# Fitting a minibinder to a lipocalin-like protein from Cytophagales

The site on this lipocalin-like domain-containing protein from Cytophagales poses a problem of mixed chemistry. Much of it is loop, with aromatic rings and prolines set among polar groups and with opposite charges close together. A binder has to cover the nonpolar patches while leaving the polar groups with partners.

Target sequence: MKKSYSLLWCTMLVLAMAATGCKEKVKPVSERIAKAWTAESVKHGSTVVYTRGGSNNQTPAYSAFRLTLNNASGAKTATYTEFDGNTFNGSWDVENDNKLILSGLTPAPTGSGGRIEFTITSIEDAKLVLTRLTTSPKTGGSINEYTLTNP

Starting design, a 73-residue minibinder: PIEIQFSENIKLSILPDKENGKFYGYVIIYKKSDGEEEIYSSGFGYSGETEEEAVKIAIEKAKEIAKEILKKQ

Co-folded model of the target and the binder:
């Protein structure tokens, strides 16, 4: 037990394992986001156009908005339904725990080339806030924010 | 897009589009205030069996919305 180098290496190994164990408390965003999401509220630019249960919604069709992110056996598939009722199917990924990417969307949403990127503004167990990183042509080029829930 | 000046301060924009094998007209309504034109309403999509039909429906709906905006002023 007086061999400094042996004790140092064992101590370093134990500290590394403890540090790794502490980080296991937080699941990756890619696991936490893999749910079916529906709209609680939606903004087009700075304008709130939909609030769930609202009586004066500008865009009440967001009641049918759905973003389903599957993660079955490593297959990350997405189903995405916009305010006009169009549904798109593709793949999803999360970059840097702060960006959601939908890709290979078919049919391709207007102006997207089959790809839509969002900032993950916040994520909780049952709540997800996404900001689309690109303008939305169908809403006049606005940057849209989606406040989503599960269920 | 098809632009229609509905009144001095209200402009309608209809974006014709084809998605998922269907024809659409998306409606964006602009309102002019203090010399600046900004998006006032958006998030409307109307479908038809042809581009012409979808656009016609979208124009009719955009005018209905614009009339309601004028009534609230």
């Amino acid at each position: 037990m007086k061999k400094s180098y042996s004790l140092l290496w064992c101590t370093m190994l134990v500290l590394a394992m403890a540090a790794t164990g502490c980080k296991e408390k937080v699941k990756p965003v890619s696991e936490r986001i893999a749910k079916a999401w529906t709209a609680e509220s939606v903004k087009h630019g700075s304008t709130v156009v939909y609030t769930r249960g609202g009586s004066n919604n500008q865009t009440p069709a967001y009641s049918a908005f759905r973003l389903t992110l599957n993660n079955a056996s490593g297959a990350k598939t997405a189903t995405y339904t916009e305010f006009d009722g169009n549904t798109f199917n593709g793949s999803w990924d999360v970059e840097n725990d702060n960006k959601l990417i939908l890709s290979g969307l078919t049919p391709a949403p207007t102006g997207s080339g089959g790809r839509i990127e969002f900032t993950i503004t916040s994520i909780e167990d049952a709540k997800l806030v996404l900001t689309r990183l690109t303008t939305s042509p169908k809403t006049g080029g606005s940057i849209n924010e989606y406040t989503l829930t599960n269920p | 897009p098809i632009e229609i000046q509905f009144s001095e301060n209200i402009k309608l924009s209809i974006l014709p589009d084809k998605e998922n094998g269907k024809f659409y007209g998306y409606v964006i309504i602009y309102k002019k205030s203090d010399g600046e034109e900004e998006i006032y309403s958006s998030g409307f999509g109307y479908s038809g069996e042809t581009e012409e039909e979808a656009v016609k429906i979208a124009i009719e709906k955009a005018k209905e919305i614009a009339k309601e905006i004028l009534k609230k002023q």

All structures and effects on binding described here are computed, not measured. Each round makes one or more changes to the binder and is compared with the working design, the best one up to that point.

## Round 1: Leu15Tyr + Ile28Tyr + Gly43Pro + Phe44Tyr

Once these four changes are made, binding is expected to fall sharply relative to the starting design, and they are dropped. Leu15, Ile28 and Phe44 of the binder originally rest against the target's Pro137, Gly140 and Gln58, respectively, while Gly43 lies in a loop at the interface. The variant cannot be placed reliably. Added bulk or a stiffened loop could be responsible, but the changes cannot be separated.

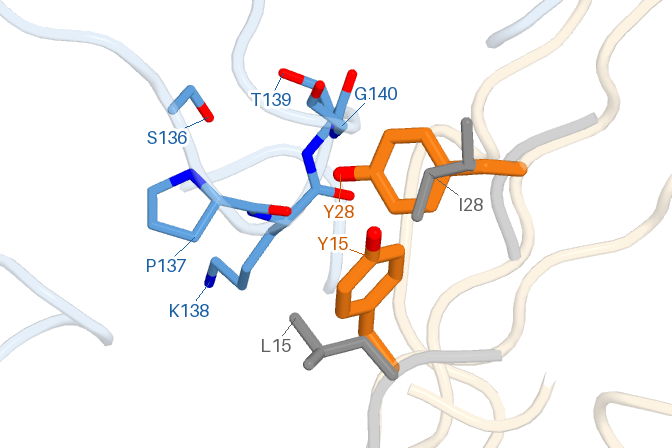
Ile28Tyr and Leu15Tyr laid onto the earlier pose near target Pro137 and Gly140, with old side chains gray, new ones orange and target residues blue. Here and below, any dashes link polar atoms that lie close in one sampled model; the text goes by what most predictions agree on, which may be fewer bonds.

## Round 2: Glu49Lys

As a variant of the working design, Glu49Lys is predicted to bind about equally well. This binder loop position makes no lasting contact with the target as either residue, which probably explains why reversing its charge matters so little. Glu49 stays.

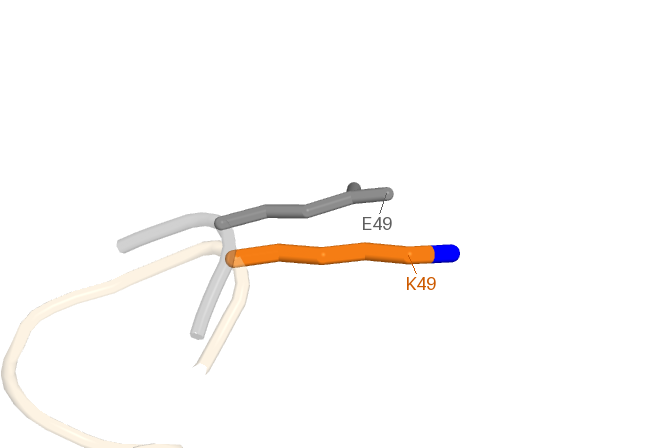
Glu49Lys, with no target residue close enough to be drawn.

## Round 3: Asn20Tyr

Under Asn20Tyr, predicted affinity moves downward, so the change is set aside. Both side chains lie against the target's Pro107 from a binder loop, and the ring finds no new partner. Elsewhere, the binder's Ser41 and Phe44 lose hold of target Gln58. The larger residue may disturb how the binder sits, although the local contacts do not explain the decline.

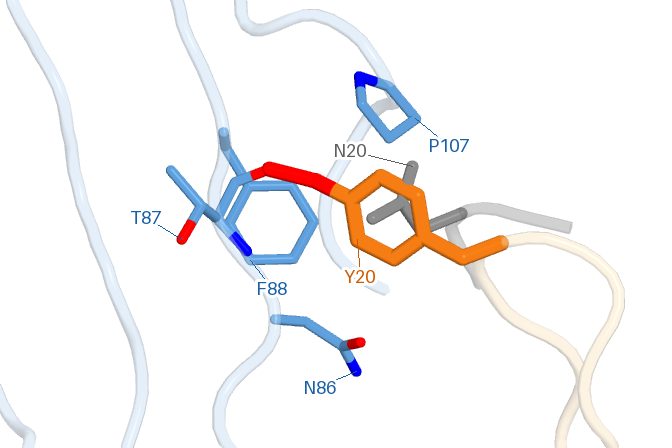
Asn20Tyr beside target Asn86, Phe88 and Pro107.

## Round 4: Phe44Gln

With Phe44Gln, binding is expected to stay level, and the phenylalanine is retained. Its ring, on the binder's fifth strand, lies against target Gln58, whereas glutamine only grazes target Gln58 and Phe83. The hydrogen bond from binder Ser41 to Gln58 also disappears. These contacts therefore seem to contribute little, and their loss is unlikely to account for round 3 alone.

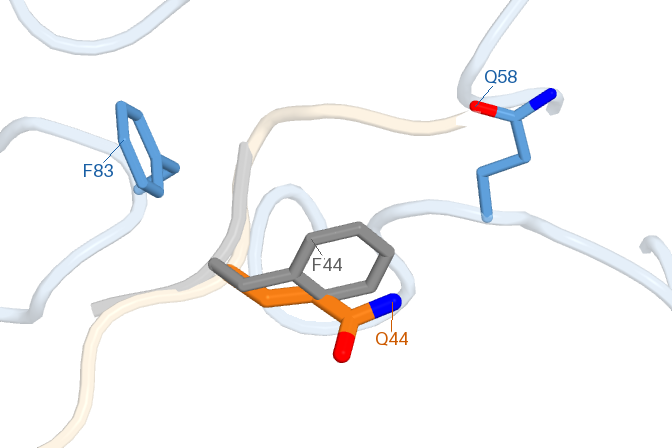
Phe44Gln near target Gln58 and Phe83.

## Round 5: Leu15Ile

The Leu15Ile variant is a weaker binder in the prediction and is not kept. From the binder's second strand, leucine reaches the ring of target Pro137, while isoleucine hardly meets it. The two are equally large and similarly nonpolar, so shape is the likely difference: isoleucine branches nearer the backbone and puts less bulk at its tip.

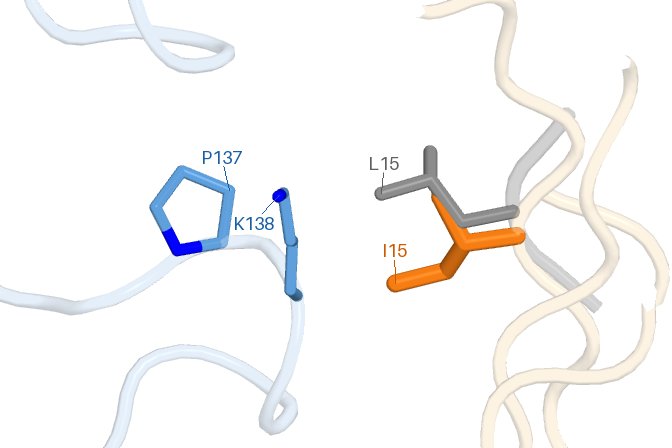
Leu15Ile near target Pro137 and Lys138.

## Round 6: Glu19Arg

Glu19Arg lowers the computed affinity, and glutamate stays. On the binder's second strand, Glu19 forms a salt bridge with target Lys138, hydrogen bonds to Asn86 and to Thr110, including its backbone, and lies against Phe88, despite the nearby acids Glu82 and Asp84.

Arginine pairs with target Asp84 and keeps the Phe88 contact and a bond to Thr110. However, it brings positive charge close to Lys138 and gives up the bonds to Asn86 and the Thr110 backbone. Binder Phe44 also leaves target Gln58. The new salt bridge apparently cannot replace the glutamate's network.

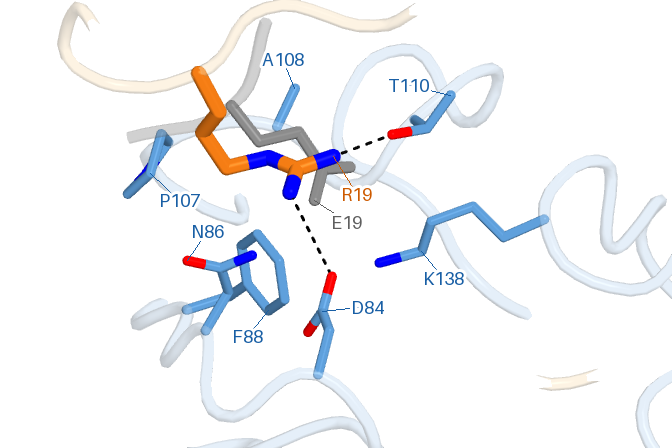
Glu19Arg among target Asp84, Asn86, Phe88, Thr110 and Lys138.

## Round 7: Leu15Arg + Ile28Gln + Ser42Thr + Phe44Trp

With this combination, binding is expected to decrease greatly, and none of it is carried forward. No dependable complex emerges. The changes put polar side chains against the target's Pro137 and Gly140 and a larger ring by its Gln58. They also add a methyl to binder Ser42, a loop residue that hydrogen bonds to target His44 and, through its backbone, to Thr59. Any of these could contribute.

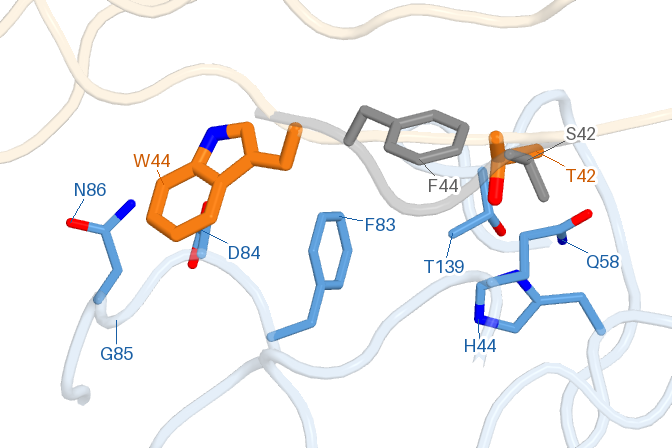
Ser42Thr and Phe44Trp laid onto the earlier pose near target His44, Gln58, Phe83 and Thr139.

## Round 8: Tyr26Gln

Tyr26Gln is predicted to be a far weaker binder and is discarded. Tyr26, on the binder's third strand, lies against the target's Phe83, Asp84 and Lys138 and hydrogen bonds to Asp84. Glutamine can also donate a hydrogen bond, but it lacks the broad, rigid ring, and the variant has no trustworthy pose. This suggests that a polar tip alone is not enough here.

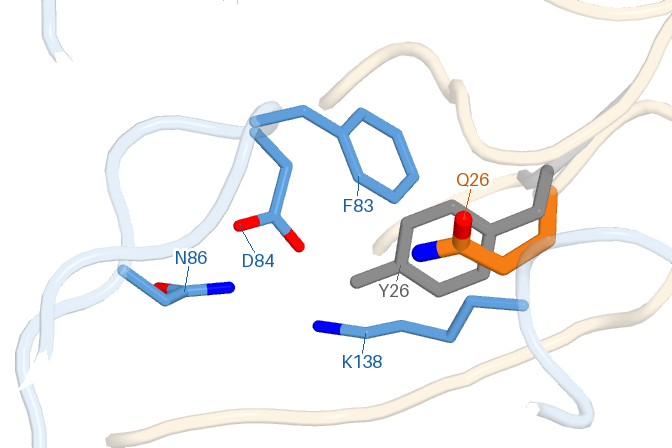
Tyr26Gln laid onto the earlier pose beside target Phe83, Asp84 and Lys138.

## Round 9: Ser41Ala

Under Ser41Ala, modelled affinity rises, and the variant becomes the working design. Serine on the binder's fourth strand hydrogen bonds to target Gln58, and alanine replaces that bond with simple contact. A hydroxyl must shed water to bind, so this bond may have been barely repaying its cost.

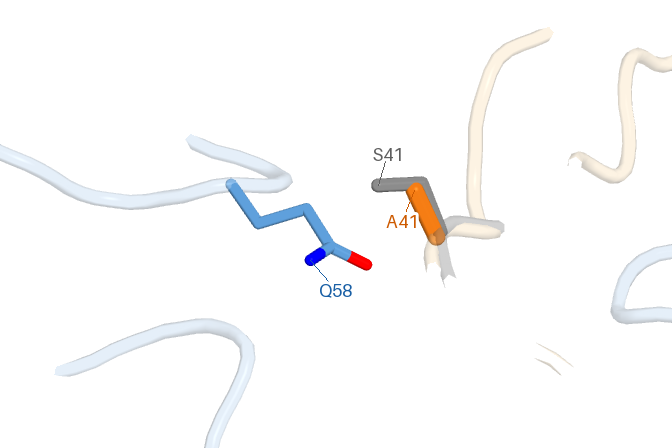
Ser41Ala beside target Gln58.

## Round 10: Leu15Ile + Asn20Val + Tyr26His + Tyr30His

Once these changes are combined, binding is expected to drop steeply, and the working design stands. The variant's placement is uncertain. It alters the binder's contacts with target Pro137 and Pro107, shortens the side chain that reaches Asp84, and replaces Tyr30, which only brushes target Gly140. Leu15Ile is already unfavorable alone, but its share of this larger loss is unknown.

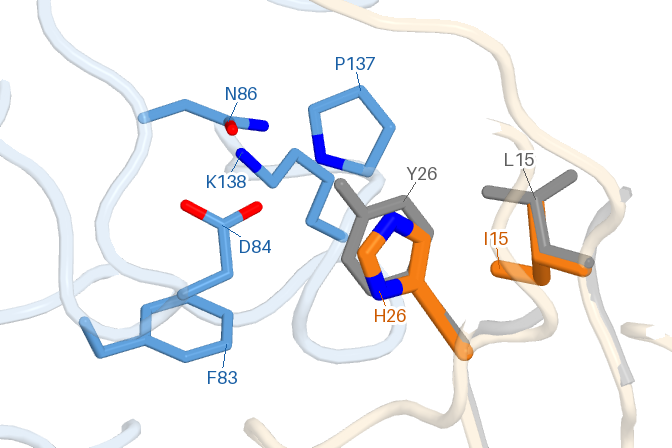
Tyr26His and Leu15Ile near target Phe83, Asp84, Pro137 and Lys138.

## Round 11: Gly43Ile

As a variant of the working design, Gly43Ile is predicted to bind much more weakly and is rejected. The binder's loop glycine sits just within reach of the target's His44, Thr59, Phe83, Lys138 and Thr139. With isoleucine the binder shifts, and the new side chain merely skims target Gln58. Binder Ile39 leaves target Gly140, and binder Ser42 loses its Thr139 contact and a backbone bond to Gln58. There appears to be no room for a branched side chain.

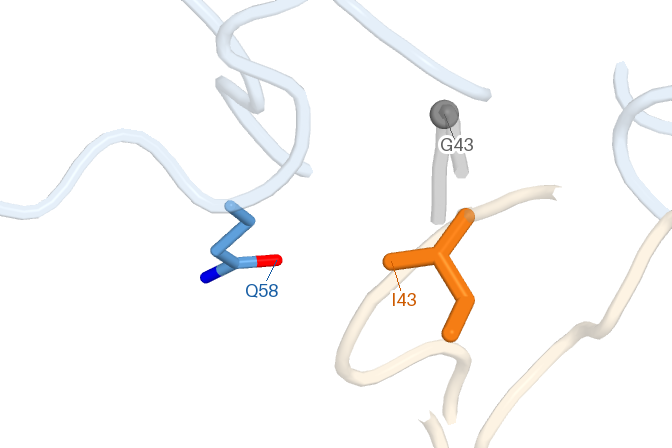
Gly43Ile near target Gln58, with the old binder laid onto the new pose.

## Round 12: Tyr40Lys

Under Tyr40Lys, predicted affinity holds about steady, and the change is not adopted in this round. Either residue on the binder's fourth strand makes only glancing contact with target Gln58. Binder Ala41 also loses its close contact with Gln58 at no evident cost, so that contact may not be the source of the gain in round 9.

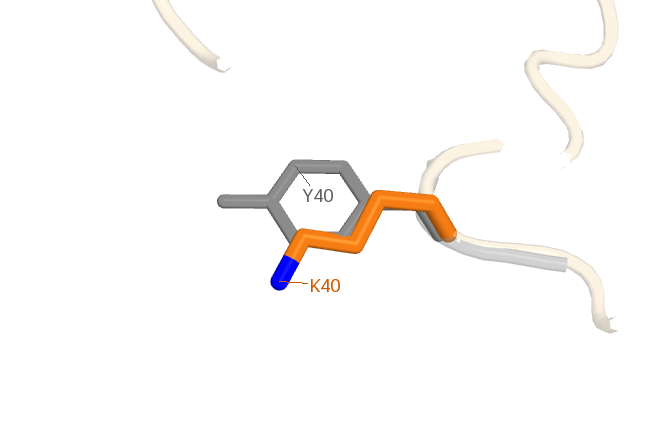
Tyr40Lys, with no target residue near enough to appear.

## Round 13: Gly45Ala

With Gly45Ala, binding is expected to increase, and the change joins Ser41Ala in the working design. Glycine on the binder's fifth strand scarcely reaches target Phe83, whereas the added methyl settles against both Phe83 and Asp84. Binder Gly43 gains a backbone hydrogen bond to target Thr59, while binder Ala41 eases away from Gln58. The methyl probably fills a small gap and may also steady the strand.

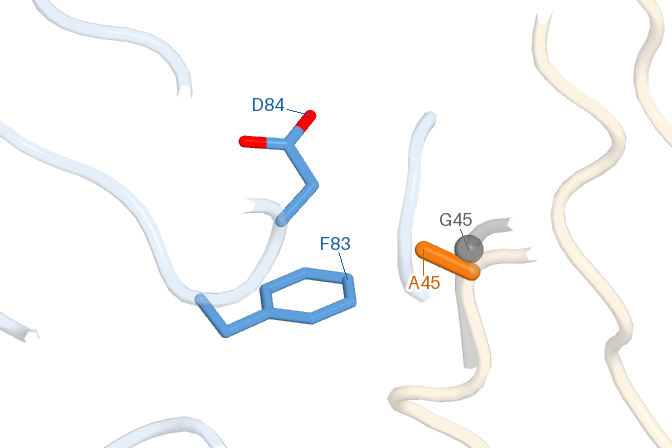
Gly45Ala beside target Phe83 and Asp84.

## Round 14: Ala41Pro

Ala41Pro is a far weaker binder in the prediction, so alanine remains. Binder Ala41 now has only slight contact with target Gln58, yet proline leaves the complex without a credible pose. The cause is more likely the backbone: proline lacks an amide hydrogen and fits poorly in strands, and here it directly precedes the binder loop holding Ser42 and Gly43.

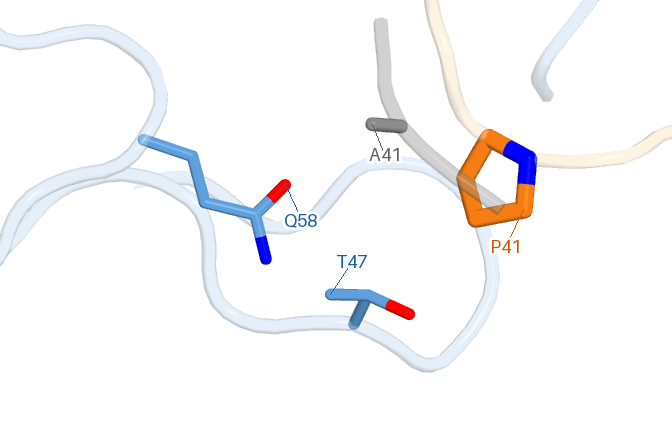
Ala41Pro near target Thr47 and Gln58.

## Round 15: Phe6Tyr + Tyr24Met + Tyr40Lys + Lys71Ala

Under these changes, computed affinity moves upward, and all four enter the working design. Binder positions 6, on the first strand, and 71, in the helix, make no lasting target contact before or after. Position 40 still just grazes target Gln58, and its change is neutral alone in round 12.

The visible difference centers on the binder's third strand. Tyr24 lies against target Asn86 and hydrogen bonds to it, while methionine only brushes Asn86 and Asp84. Binder Lys22 now bonds to Asn86, binder Asn20 moves against it, and binder Tyr26 reaches target Thr110. Removing the ring may let these neighbors close in, but no variant isolates that effect.

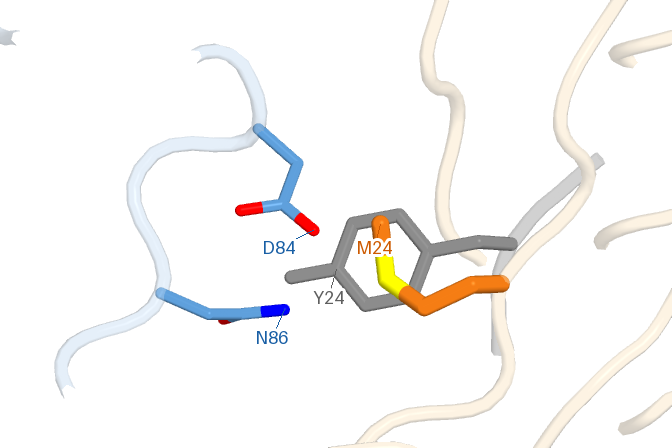
Tyr24Met near target Asp84 and Asn86.

## Round 16: Tyr26Lys

Once Tyr26Lys is introduced, binding is expected to decrease sharply, and tyrosine is kept. Lysine could in principle pair with target Asp84, but it would also approach target Lys138 and forfeit the ring's contact with Phe83 and Thr110. No reliable pose is found. As with glutamine, a flexible polar chain seems a poor substitute for the ring.

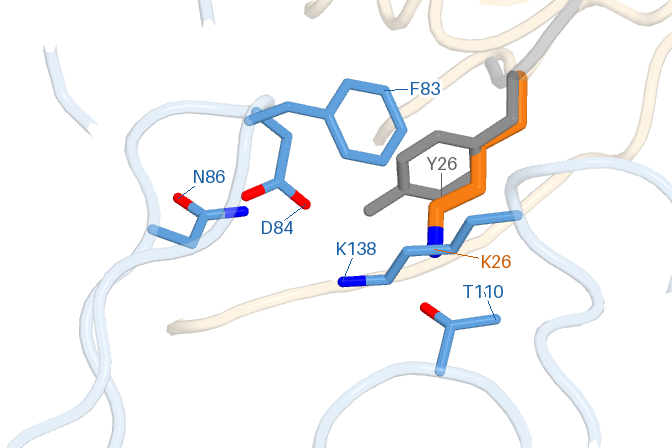
Tyr26Lys laid onto the earlier pose among target Phe83, Asp84, Thr110 and Lys138.

## Round 17: Leu15Trp + Glu19Tyr + Lys22Met + Ala45Tyr

This variant is predicted to bind far more weakly than the working design and is dropped. It removes the binder's salt bridge to target Lys138 and the Lys22 bond to target Asn86, and puts large rings where leucine meets target Pro137 and alanine meets Phe83. Its position on the target is unresolved, so lost polar contacts and crowding are both possible causes.

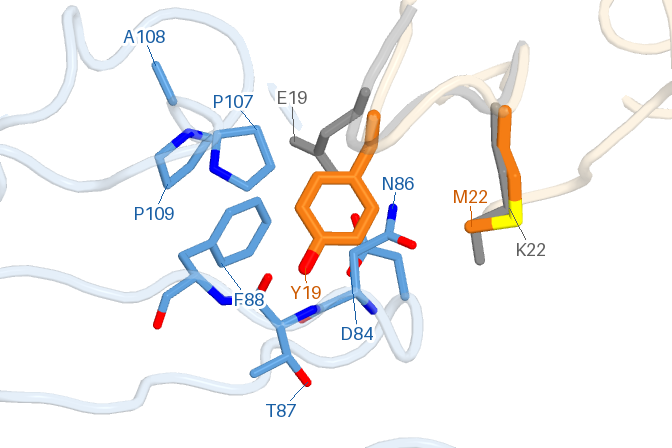
Glu19Tyr and Lys22Met laid onto the earlier pose near target Asn86, Phe88 and Pro107.

## Round 18: Asp17Phe + Glu19Ala + Ser42Arg + Phe44Ile

Under this set, predicted affinity falls a long way, and the working design is unchanged. Binder Asp17 and Glu19 both hydrogen bond to target Thr110, which neither replacement side chain can do. Arginine replaces the small serine by target His44, and isoleucine replaces the ring by Gln58. No convincing complex forms, and the loss cannot be assigned to any one change.

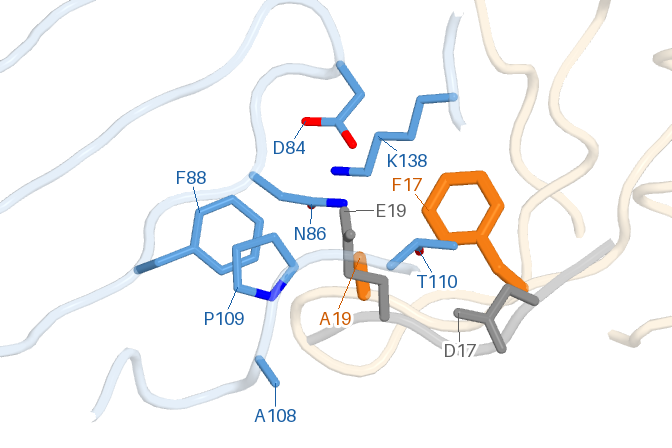
Glu19Ala and Asp17Phe laid onto the earlier pose near target Asn86, Thr110 and Lys138.

## What this target wants from a binder

The best design comes from round 15 and carries Phe6Tyr + Tyr24Met + Tyr40Lys + Ser41Ala + Gly45Ala + Lys71Ala. It is predicted to bind far better than the starting design, with a confidently modelled interface.

Final design: PIEIQYSENIKLSILPDKENGKFMGYVIIYKKSDGEEEIKASGFAYSGETEEEAVKIAIEKAKEIAKEILAKQ

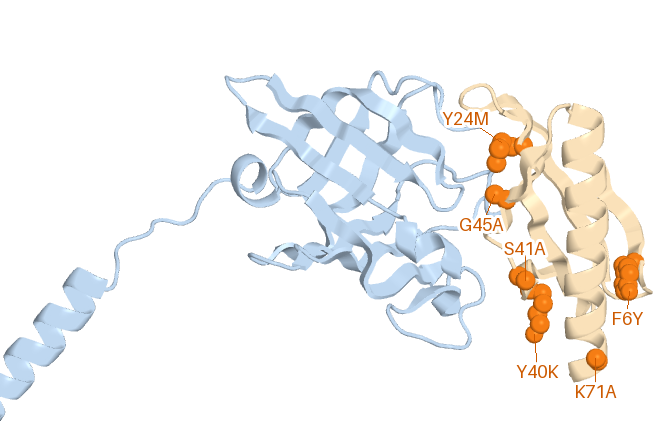
The final complex, with the target pale blue, the binder pale orange and side chains that differ from the start shown as orange spheres.

The predictions favor tyrosine at binder position 26, with its ring against the target's Phe83 and Lys138 and a hydrogen bond to Asp84. They favor glutamate at 19, linking the target's Lys138, Asn86 and Thr110, and leucine at 15 to reach target Pro137. Binder Asp17, Lys22 and Ser42 add hydrogen bonds to target Thr110, Asn86 and His44, and binder Ile28 and Ile39 cover target Gly140, though none of these is tested alone.

Around the binder loop that meets target Thr59, the predictions favor small residues: alanine at 41, glycine at 43 and alanine at 45, where a methyl reaches target Phe83. Binder positions 40, 44 and 49 each tolerate the single substitution tried.

They weigh against flexible polar chains at binder position 26, arginine at 19, isoleucine at 15, bulk at 20 or 43, and proline at 41. Overall, the modelled site favors keeping the tyrosine and glutamate anchors intact and adjusting the fit around them in small steps.